The surface this nanobody covers on its target, a bacterial PadR family transcriptional regulator, combines a helical face, short stretches of strand and a loop. Exposed hydrophobic side chains lie among arginines and glutamates.

Target sequence: MRRSAGYVCYEHCHSAMAKETLGEFEHQLLLAILRLGGEAYSVSLVLELEERTGREIAQAAVFIALRRLESKGLLTSRLDEHAIEETGRVRRYFKPTPEAMRRLKETRRALVRLWEGLDLARDEAS

Starting nanobody sequence: EVQLVESGGGLVQPGGSLRLSCAASGRISELPGIAWYRQAPGKGRELVAGINDDGGKNYADSVKGRFTISRDNAKNTLYLQMNSLRPEDTAVYYCAAGKFSSYGLLEEGAPGTDYWGQGTLVTVSS

Structure prediction before any mutation:
Amino acid sequence: MRRSAGYVCYEHCHSAMAKETLGEFEHQLLLAILRLGGEAYSVSLVLELEERTGREIAQAAVFIALRRLESKGLLTSRLDEHAIEETGRVRRYFKPTPEAMRRLKETRRALVRLWEGLDLARDEAS
Amino acid sequence: EVQLVESGGGLVQPGGSLRLSCAASGRISELPGIAWYRQAPGKGRELVAGINDDGGKNYADSVKGRFTISRDNAKNTLYLQMNSLRPEDTAVYYCAAGKFSSYGLLEEGAPGTDYWGQGTLVTVSS
């Protein structure tokens, strides 16, 4: 791990506890950021996730997950005062870190290996 | 959820005064921040005045010395006293709740804090 997460009481436990783990929603959120060009704000992520999954997504859930990913060192964020003219509010953009990219690649590789040889339709035809 | 309702707008002559009120459905003292914004025809929304979570007040440069923001926790109401009004103050005035960013403006998208009223029109004309 490039960065200590602060989950565990001392140095070696940090690596063991947080190593390689992404929750399902965290994984989806990181992918949505990439689909929006590698940097995105919370409202655009709600819309992208709803479009791609066909489900309603609570804005609060997205924001909480963004904050959690940032605290884990998987996102950085910036405020953009130039993005406020229509709403009057300052917009915060989130961007995946190199560690997030590494975890995404490892998660995809693991899932590809787990799917290897499976055909869900084959079980129906017996 | 917080509902915000503005009142007190109207037509006033240059040099005149108005007092705007914003009634909140929740406890106004527990909001992370609360503010008056305004939107003039053909322009974006801009901060007029705000009260942050520690009770600190801030004002746009264009209104300093003329406008006073205050809140009455017992009446659960935010006020904007507007004196020495100018034609340039003509706008729809909005009450808004949310968390202030490091730029001194409300941040977009924070959960449970992104509330706007419907607005009240102030027209300053002879």
């Amino acid at each position: 791990m490039r960065r200590s997460a602060g989950y565990v009481c001392y140095e070696h436990c940090h690596s063991a506890m947080a190593k390689e783990t992404l929750g399902e929603f965290e994984h989806q959120l990181l992918l949505a950021i990439l689909r929006l060009g590698g940097e995105a704000y919370s409202v655009s992520l709600v819309l992208e996730l709803e479009e791609r999954t066909g489900r309603e997504i609570a804005q609060a859930a997205v924001f909480i997950a963004l904050r959690r990913l940032e605290s884990k060192g998987l996102l950085t964020s910036r405020l953009d005062e130039h993005a406020i003219e229509e709403t009057g509010r300052v917009r915060r953009y989130f961007k995946p870190t190199p560690e997030a990219m590494r975890r995404l690649k490892e998660t995809r590789r693991a899932l590809v290996r787990l799917w290897e040889g499976l055909d869900l339709a084959r079980d129906e035809a017996s | 959820e917080v509902q915000l309702v503005e009142s007190g707008g109207g037509l006033v002559q240059p040099g005149g005064s108005l007092r705007l009120s914003c009634a909140a459905s929740g406890r106004i003292s527990e909001l992370p921040g609360i503010a008056w914004y305004r939107q003039a025809p053909g322009k974006g929304r801009e901060l007029v005045a705000g009260i942050n979570d520690d009770g600190g007040k801030n004002y746009a440069d264009s209104v300093k010395g003329r406008f006073t923001i205050s809140r009455d926790n017992a009446k659960n109401t935010l006020y904007l006293q507007m004196n020495s009004l100018r034609p340039e103050d003509t706008a729809v005035y909005y009450c808004a709740a949310g968390k202030f960013s490091s730029y001194g403006l409300l941040e977009e998208g924070a959960p449970g804090t992104d509330y706007w009223g419907q607005g009240t029109l102030v027209t300053v004309s002879s």

All structures, and the effects of all mutations, come from computational prediction rather than measurement. Residues are numbered sequentially along each chain, not by an antibody scheme.

The starting design engages mainly through CDR3, its third hypervariable loop. Its Glu107, Glu108 and Asp114 form salt bridges with target Arg92, Arg91 and Arg89, respectively. Each mutant is built on and compared with the incumbent, the best design so far.

L106D/D114E is likely a setback. Binder Leu106 rests against target Arg89 and shares a backbone hydrogen bond with target Val90, while binder Asp114 pairs with that same arginine. The mutant has no reliable pose. Aspartate offers less nonpolar surface than leucine, and glutamate moves the charge outward, so either mutation could disturb the fit.

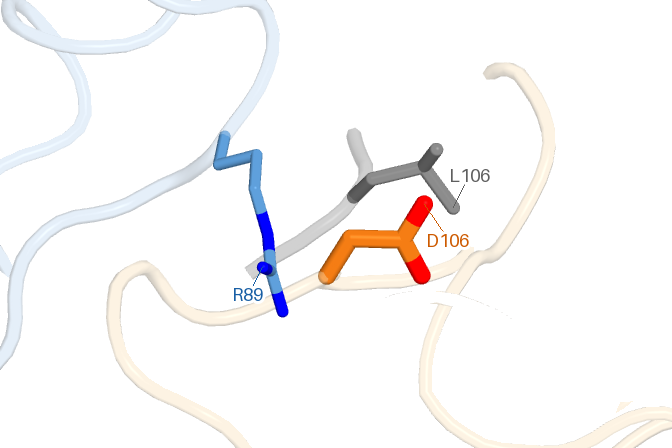
L106D is shown near target Arg89, with the old side chain gray, the new one orange and the target blue. Throughout, dashed lines are the polar contacts of just the one model drawn; the text counts only contacts that most of the models share.

The predicted binding outcome for T113V, relative to the incumbent, is a loss. Binder Thr113 only grazes target Arg89, yet replacing its hydroxyl with a methyl leaves the complex uncertain. That faint contact does not explain the result.

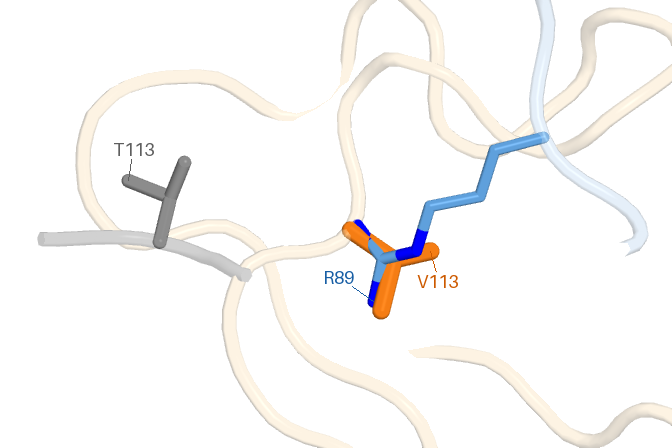
T113V is overlaid on the earlier design's pose beside target Arg89.

The E108D/Y115Q mutant is predicted to bind less tightly than the incumbent. Binder Glu108 pairs with target Arg91, and the backbone of binder Tyr115 hydrogen-bonds to target Arg89. No dependable arrangement emerges after mutation. Aspartate keeps the charge but may lack the reach, although losing the tyrosine ring could also matter.

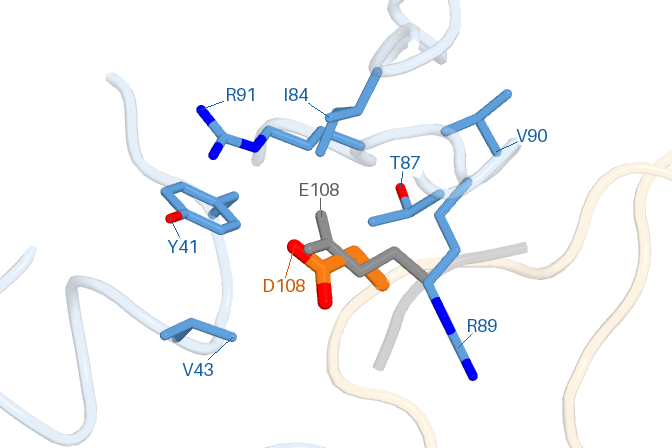
E108D appears with nearby target residues, including Arg89, Val90 and Arg91.

For E107G/P111R against this target, the prediction is unfavorable. Binder Glu107 touches target Leu79 besides pairing with Arg92, and binder Pro111 sits against target Ala60 and Phe63. The mutant cannot be placed with confidence. Removing an acid and adding a base plausibly suits this arginine-rich surface poorly, and both mutations could loosen the loop.

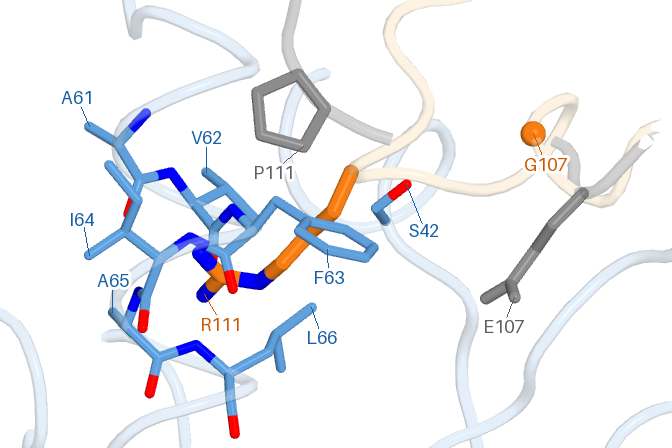
E107G/P111R is overlaid on the earlier pose near target residues including Ser42, Phe63 and Ile64.

E108W/A110V is likely a step backward. Tryptophan cannot reproduce the salt bridge from binder Glu108 to target Arg91, and valine adds bulk where binder Ala110 brushes target Phe63. With no trustworthy pose, lost charge and crowding both remain possible causes.

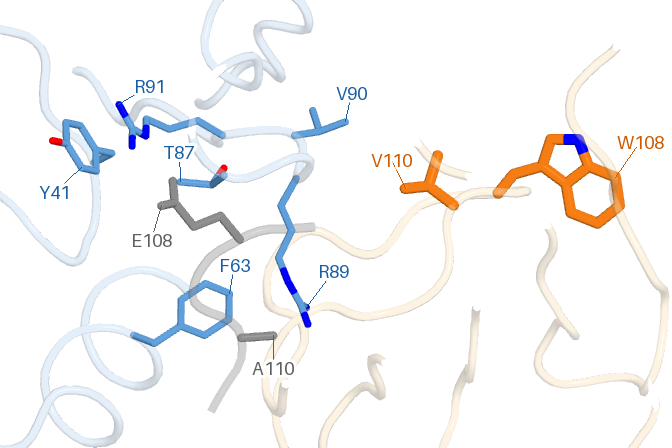
E108W/A110V is overlaid on the earlier pose near target residues including Phe63 and Arg91.

Compared with the incumbent, Y103L/E107L gives a computed loss in binding. Binder Tyr103 lies against target Leu79 and Glu81, and binder Glu107 contacts target Leu79 and Arg92. Leucines could offer hydrophobic contact here, but cannot balance an arginine's charge, which may be why the mutant's placement is uncertain.

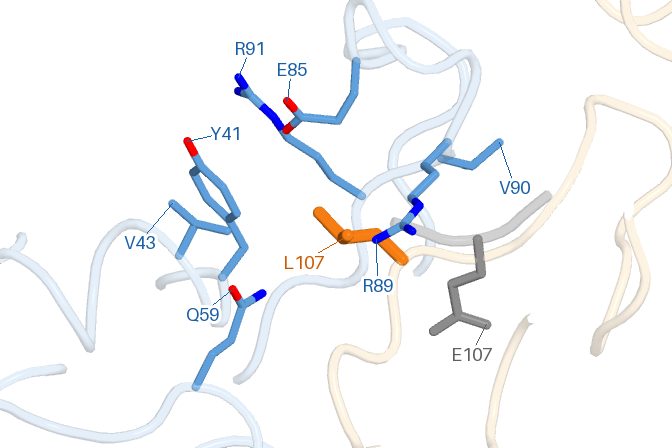
E107L is shown with target residues including Arg89, Val90 and Arg91.

The G109D complex is expected to be less tight than the incumbent's. Binder Gly109 lightly touches target Ser42, Gln59 and Phe63, and aspartate yields no clear binding arrangement. Glycine fits small spaces and allows unusual backbone angles, either of which may matter here.

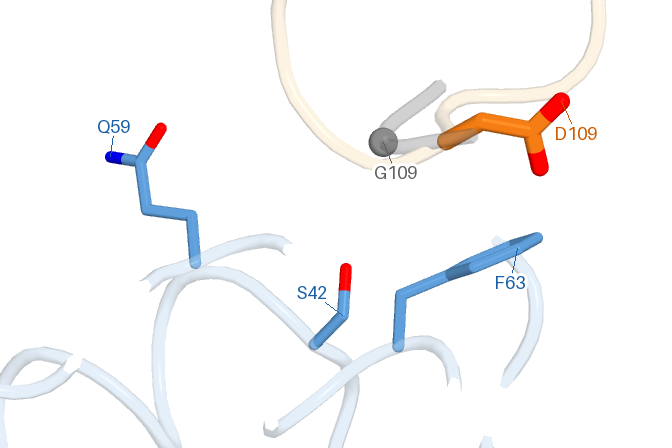
G109D appears beside target Ser42, Gln59 and Phe63.

A96W is modelled as unfavorable for this target. Binder Ala96, at the base of CDR3, scarcely reaches target Arg89, and the mutant has no convincing pose. A large indole might displace the loop, but the contacts alone do not say. The starting design remains the incumbent.

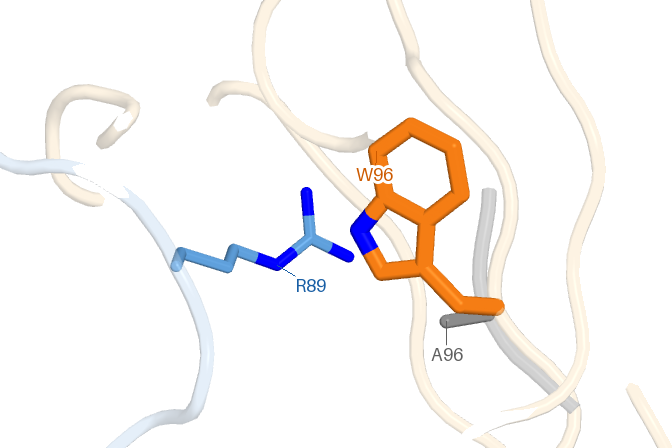
A96W is overlaid on the earlier pose near target Arg89.

G98T/S101R is likely an improvement. Binder Gly98 had grazed target Arg89, and binder Ser101 target Leu79 and Val90, but neither replacement makes a lasting contact. Instead, the nanobody shifts. Its framework residues Arg45 and Leu47 gain backbone hydrogen bonds with target Ala83 and Glu81, respectively, and Leu47 also leans on Glu81. Framework packing against target Thr87 and Gly88 is lost, as is a bond from binder Ala97 to target Arg89. The benefit seems indirect and cannot be assigned to either mutation. Both are carried forward.

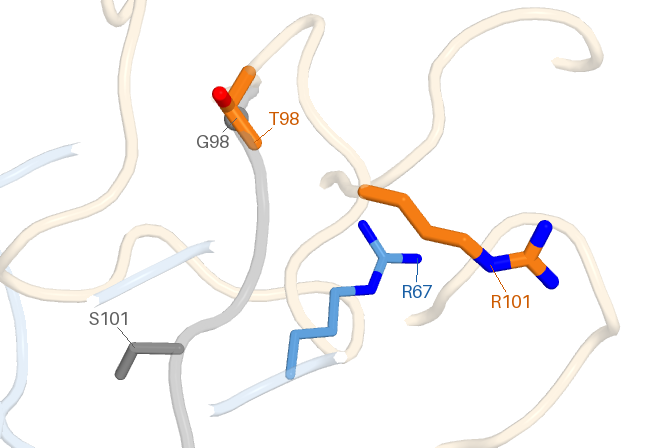
G98T/S101R is shown with the two binders superimposed near target Arg67.

The predicted binding outcome for E107L/E108Y, against the incumbent, is a large loss. In the shifted pose, binder Glu107 still pairs with target Arg92, while binder Glu108 nestles against target Val43 and Ile84 and pairs with Arg91. The mutant has no reliable pose, plausibly because neither replacement can form a salt bridge.

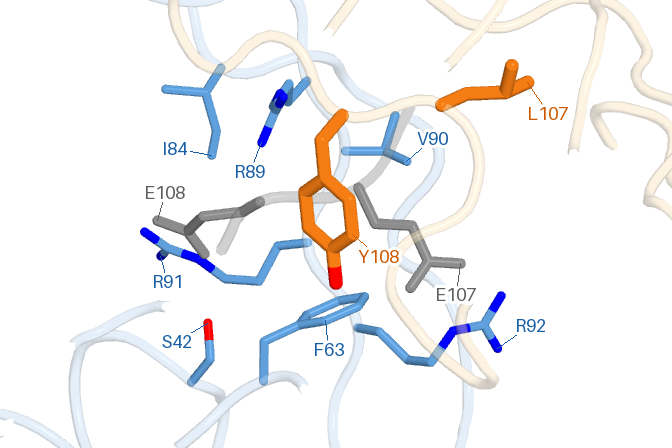
E107L/E108Y is overlaid on the earlier pose near target residues including Ile84, Arg91 and Arg92.

The S102Y mutant is predicted to bind more tightly than the incumbent. Binder Ser102 only skims target Phe63 and Arg67, whereas tyrosine settles against target Ile64. Its ring probably covers hydrophobic helical surface that serine is too small to reach. S102Y joins the incumbent.

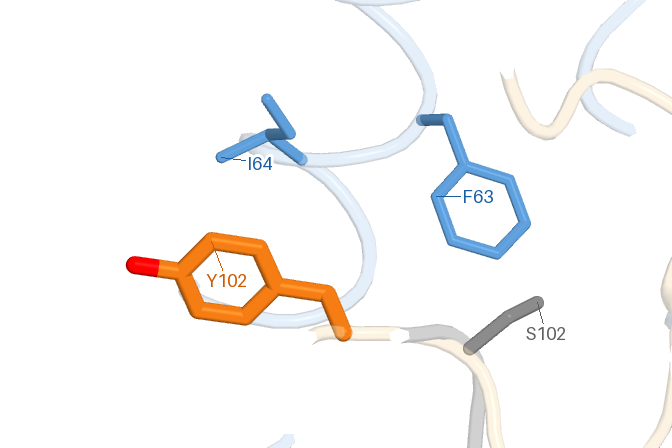
S102Y is shown with the two binders superimposed beside target Phe63 and Ile64.

For L105Y, the prediction is strongly unfavorable. Binder Leu105 makes glancing contact with target Leu79, Val90 and Arg92, and tyrosine lies more fully against Leu79. That apparently reasonable contact does not explain the drop.

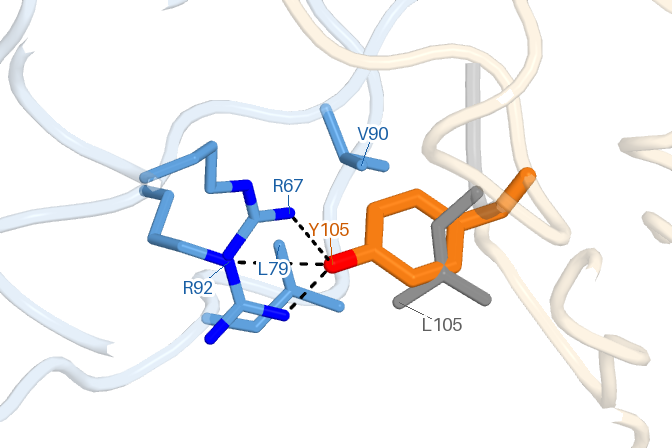
L105Y appears with target Arg67, Leu79, Val90 and Arg92.

G112Q is likely a major setback. The backbone of binder Gly112 hydrogen-bonds to target Arg89, and with glutamine the nanobody cannot be placed reliably. The bond may depend on a loop shape that glycine adopts more easily.

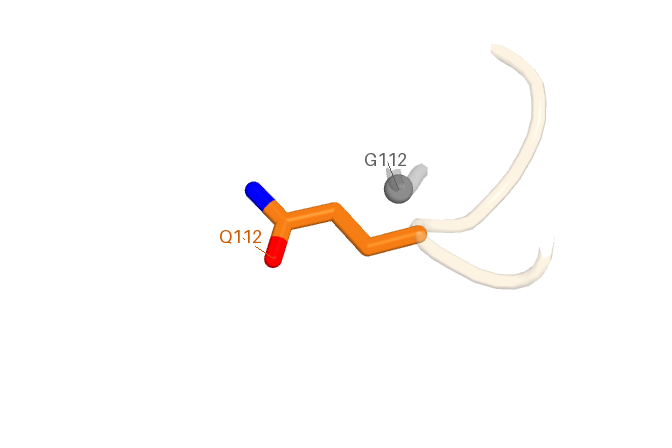
G112Q is shown with no target residue close enough to draw.

Relative to the incumbent, E107L/T113F brings a large computed loss in binding. Binder Glu107 now forms salt bridges with target Arg67 and Arg92 and lies against Phe63 and Leu79, while binder Thr113 has no persistent contact. The mutant's pose is unresolved. Lost charge is a natural suspect, but T113V already suggests that the threonine matters too.

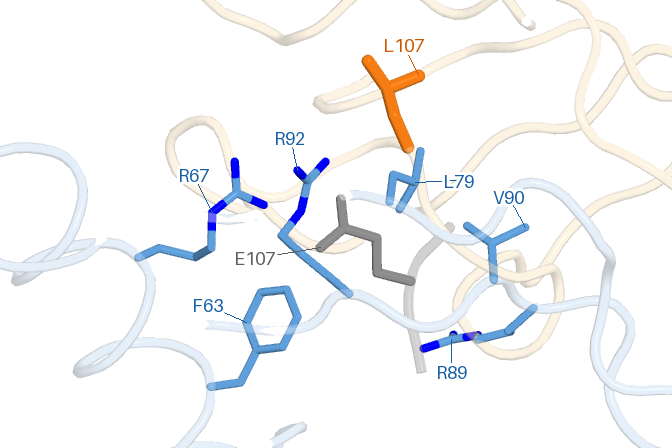
E107L is overlaid on the earlier pose among target residues including Phe63, Arg67 and Arg92.

The Y102E/E107V complex is expected to be much less tight than the incumbent's. The binder loses both the ring that covers target Ile64 and the acid that pairs with target Arg67 and Arg92, and no credible pose remains. Net charge is unchanged, suggesting that an acid elsewhere cannot make up for these contacts.

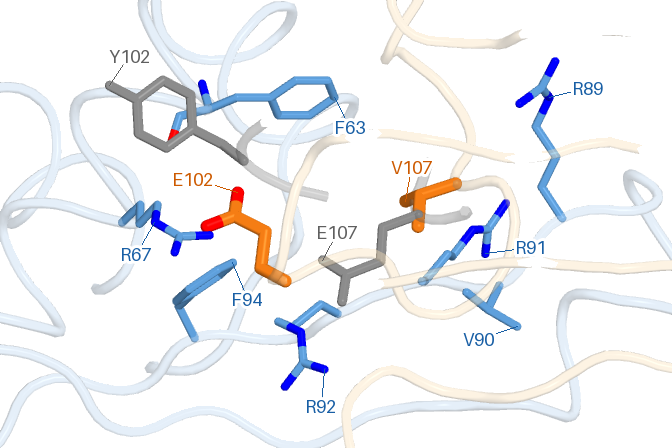
Y102E/E107V is shown with target residues including Phe63, Arg67 and Arg92.

For R101S/L105Y, the prediction is favorable. Binder position 101 has no stable target contact before or after. Where Leu105 made only light contact, binder Tyr105 now lies across target Leu79 and Val90 and hydrogen-bonds to Arg92, apparently using both ring and hydroxyl. Binder Tyr102 trades target Ile64 for Arg67, and binder Leu106 gains packing against target Arg89, while binder Tyr37 and Glu107 lose theirs against target Val90 and Leu79, respectively.

This mutant differs from the L105Y single mutant only at position 101, so the tyrosine's success appears to depend on serine replacing arginine there, perhaps through loop shape or reduced positive charge. Both mutations are carried forward.

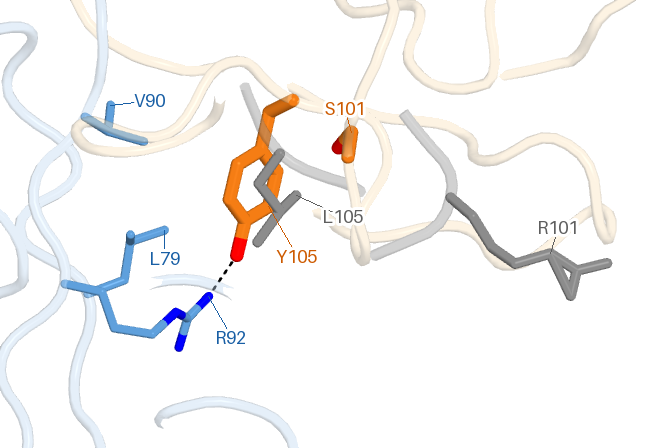
R101S/L105Y appears with target Leu79, Val90 and Arg92.

G109N is likely a severe setback. Where binder Gly109 made only slight contacts, asparagine hydrogen-bonds to target Ser42 and presses against Gln59, and binder Pro111 gains contact with target Phe63. However, binder Phe100 loses its packing against target Phe63 and Ile64, as does binder Tyr103 against target Arg92. Taken with G109D, this suggests that a side chain here disturbs how the wider loop sits.

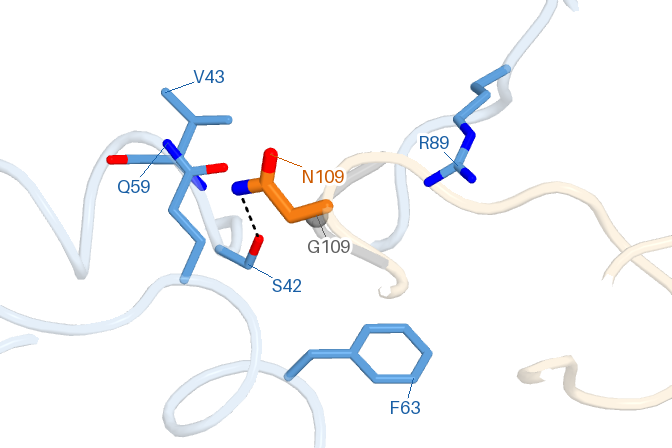
G109N is shown among target Ser42, Val43, Gln59, Phe63 and Arg89.

The predicted binding outcome for Y102L/G112K, set against the incumbent, is a large loss. Binder Tyr102 rests on target Phe63 and Arg67, and binder Gly112 bonds through its backbone to target Arg89. The mutant has no dependable pose. Leucine lacks the flat aromatic face, while lysine replaces an apparently sensitive glycine and adds positive charge, so either could be responsible.

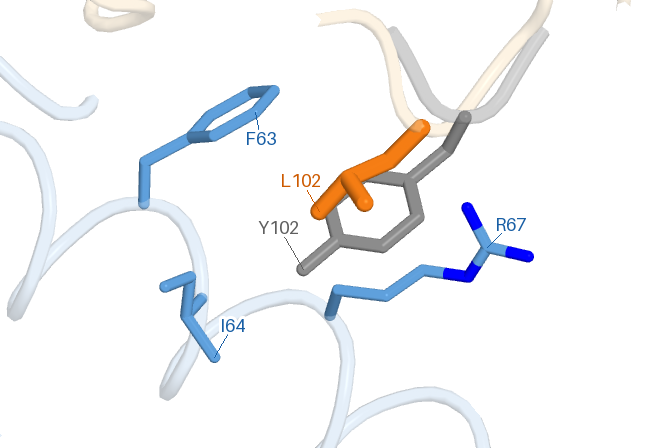
Y102L appears beside target Phe63, Ile64 and Arg67.

The best design overall is G98T/S102Y/L105Y, with position 101 back at its original serine. It is predicted to bind far better than the starting design, and its interface is modelled with confidence.

Final nanobody sequence: EVQLVESGGGLVQPGGSLRLSCAASGRISELPGIAWYRQAPGKGRELVAGINDDGGKNYADSVKGRFTISRDNAKNTLYLQMNSLRPEDTAVYYCAATKFSYYGYLEEGAPGTDYWGQGTLVTVSS

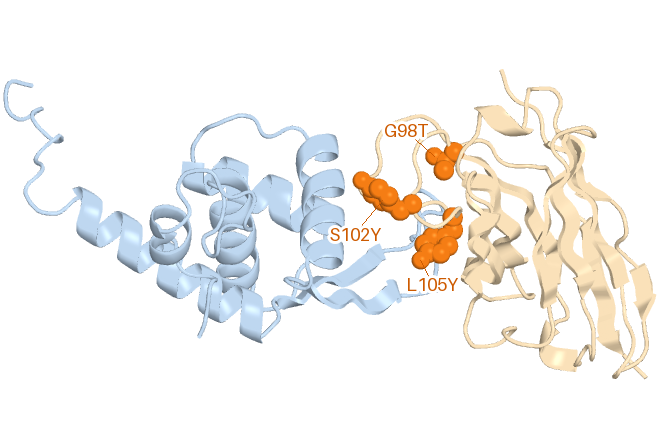
The whole final complex is shown with the target pale blue, the binder pale orange and side chains that differ from the start as orange spheres.

The predictions favor a binder that meets the target's arginines with well-placed acids: Glu107 for target Arg92, Glu108 for target Arg91 and Asp114 for target Arg89. Every mutant altering these acids fares worse, though none changes one alone. Backbone hydrogen bonds support them, linking binder Leu106 and Glu108 to target Val90, and framework Arg45 and Leu47 to target Ala83 and Glu81.

Around this core, the models favor aromatic side chains. Binder Phe100 and Tyr102 together cover target Phe63, Ile64 and Arg67, and binder Tyr103 hydrogen-bonds to target Arg67 and Glu70. Binder Tyr105 covers target Leu79 and Val90 when accompanied by serine at binder position 101. The predictions also favor keeping the binder's Gly109, Gly112, Thr113 and small Ala96. They argue against removing or resizing the acids, combining Arg101 with Tyr105, and giving either glycine a side chain, even one that makes new contacts.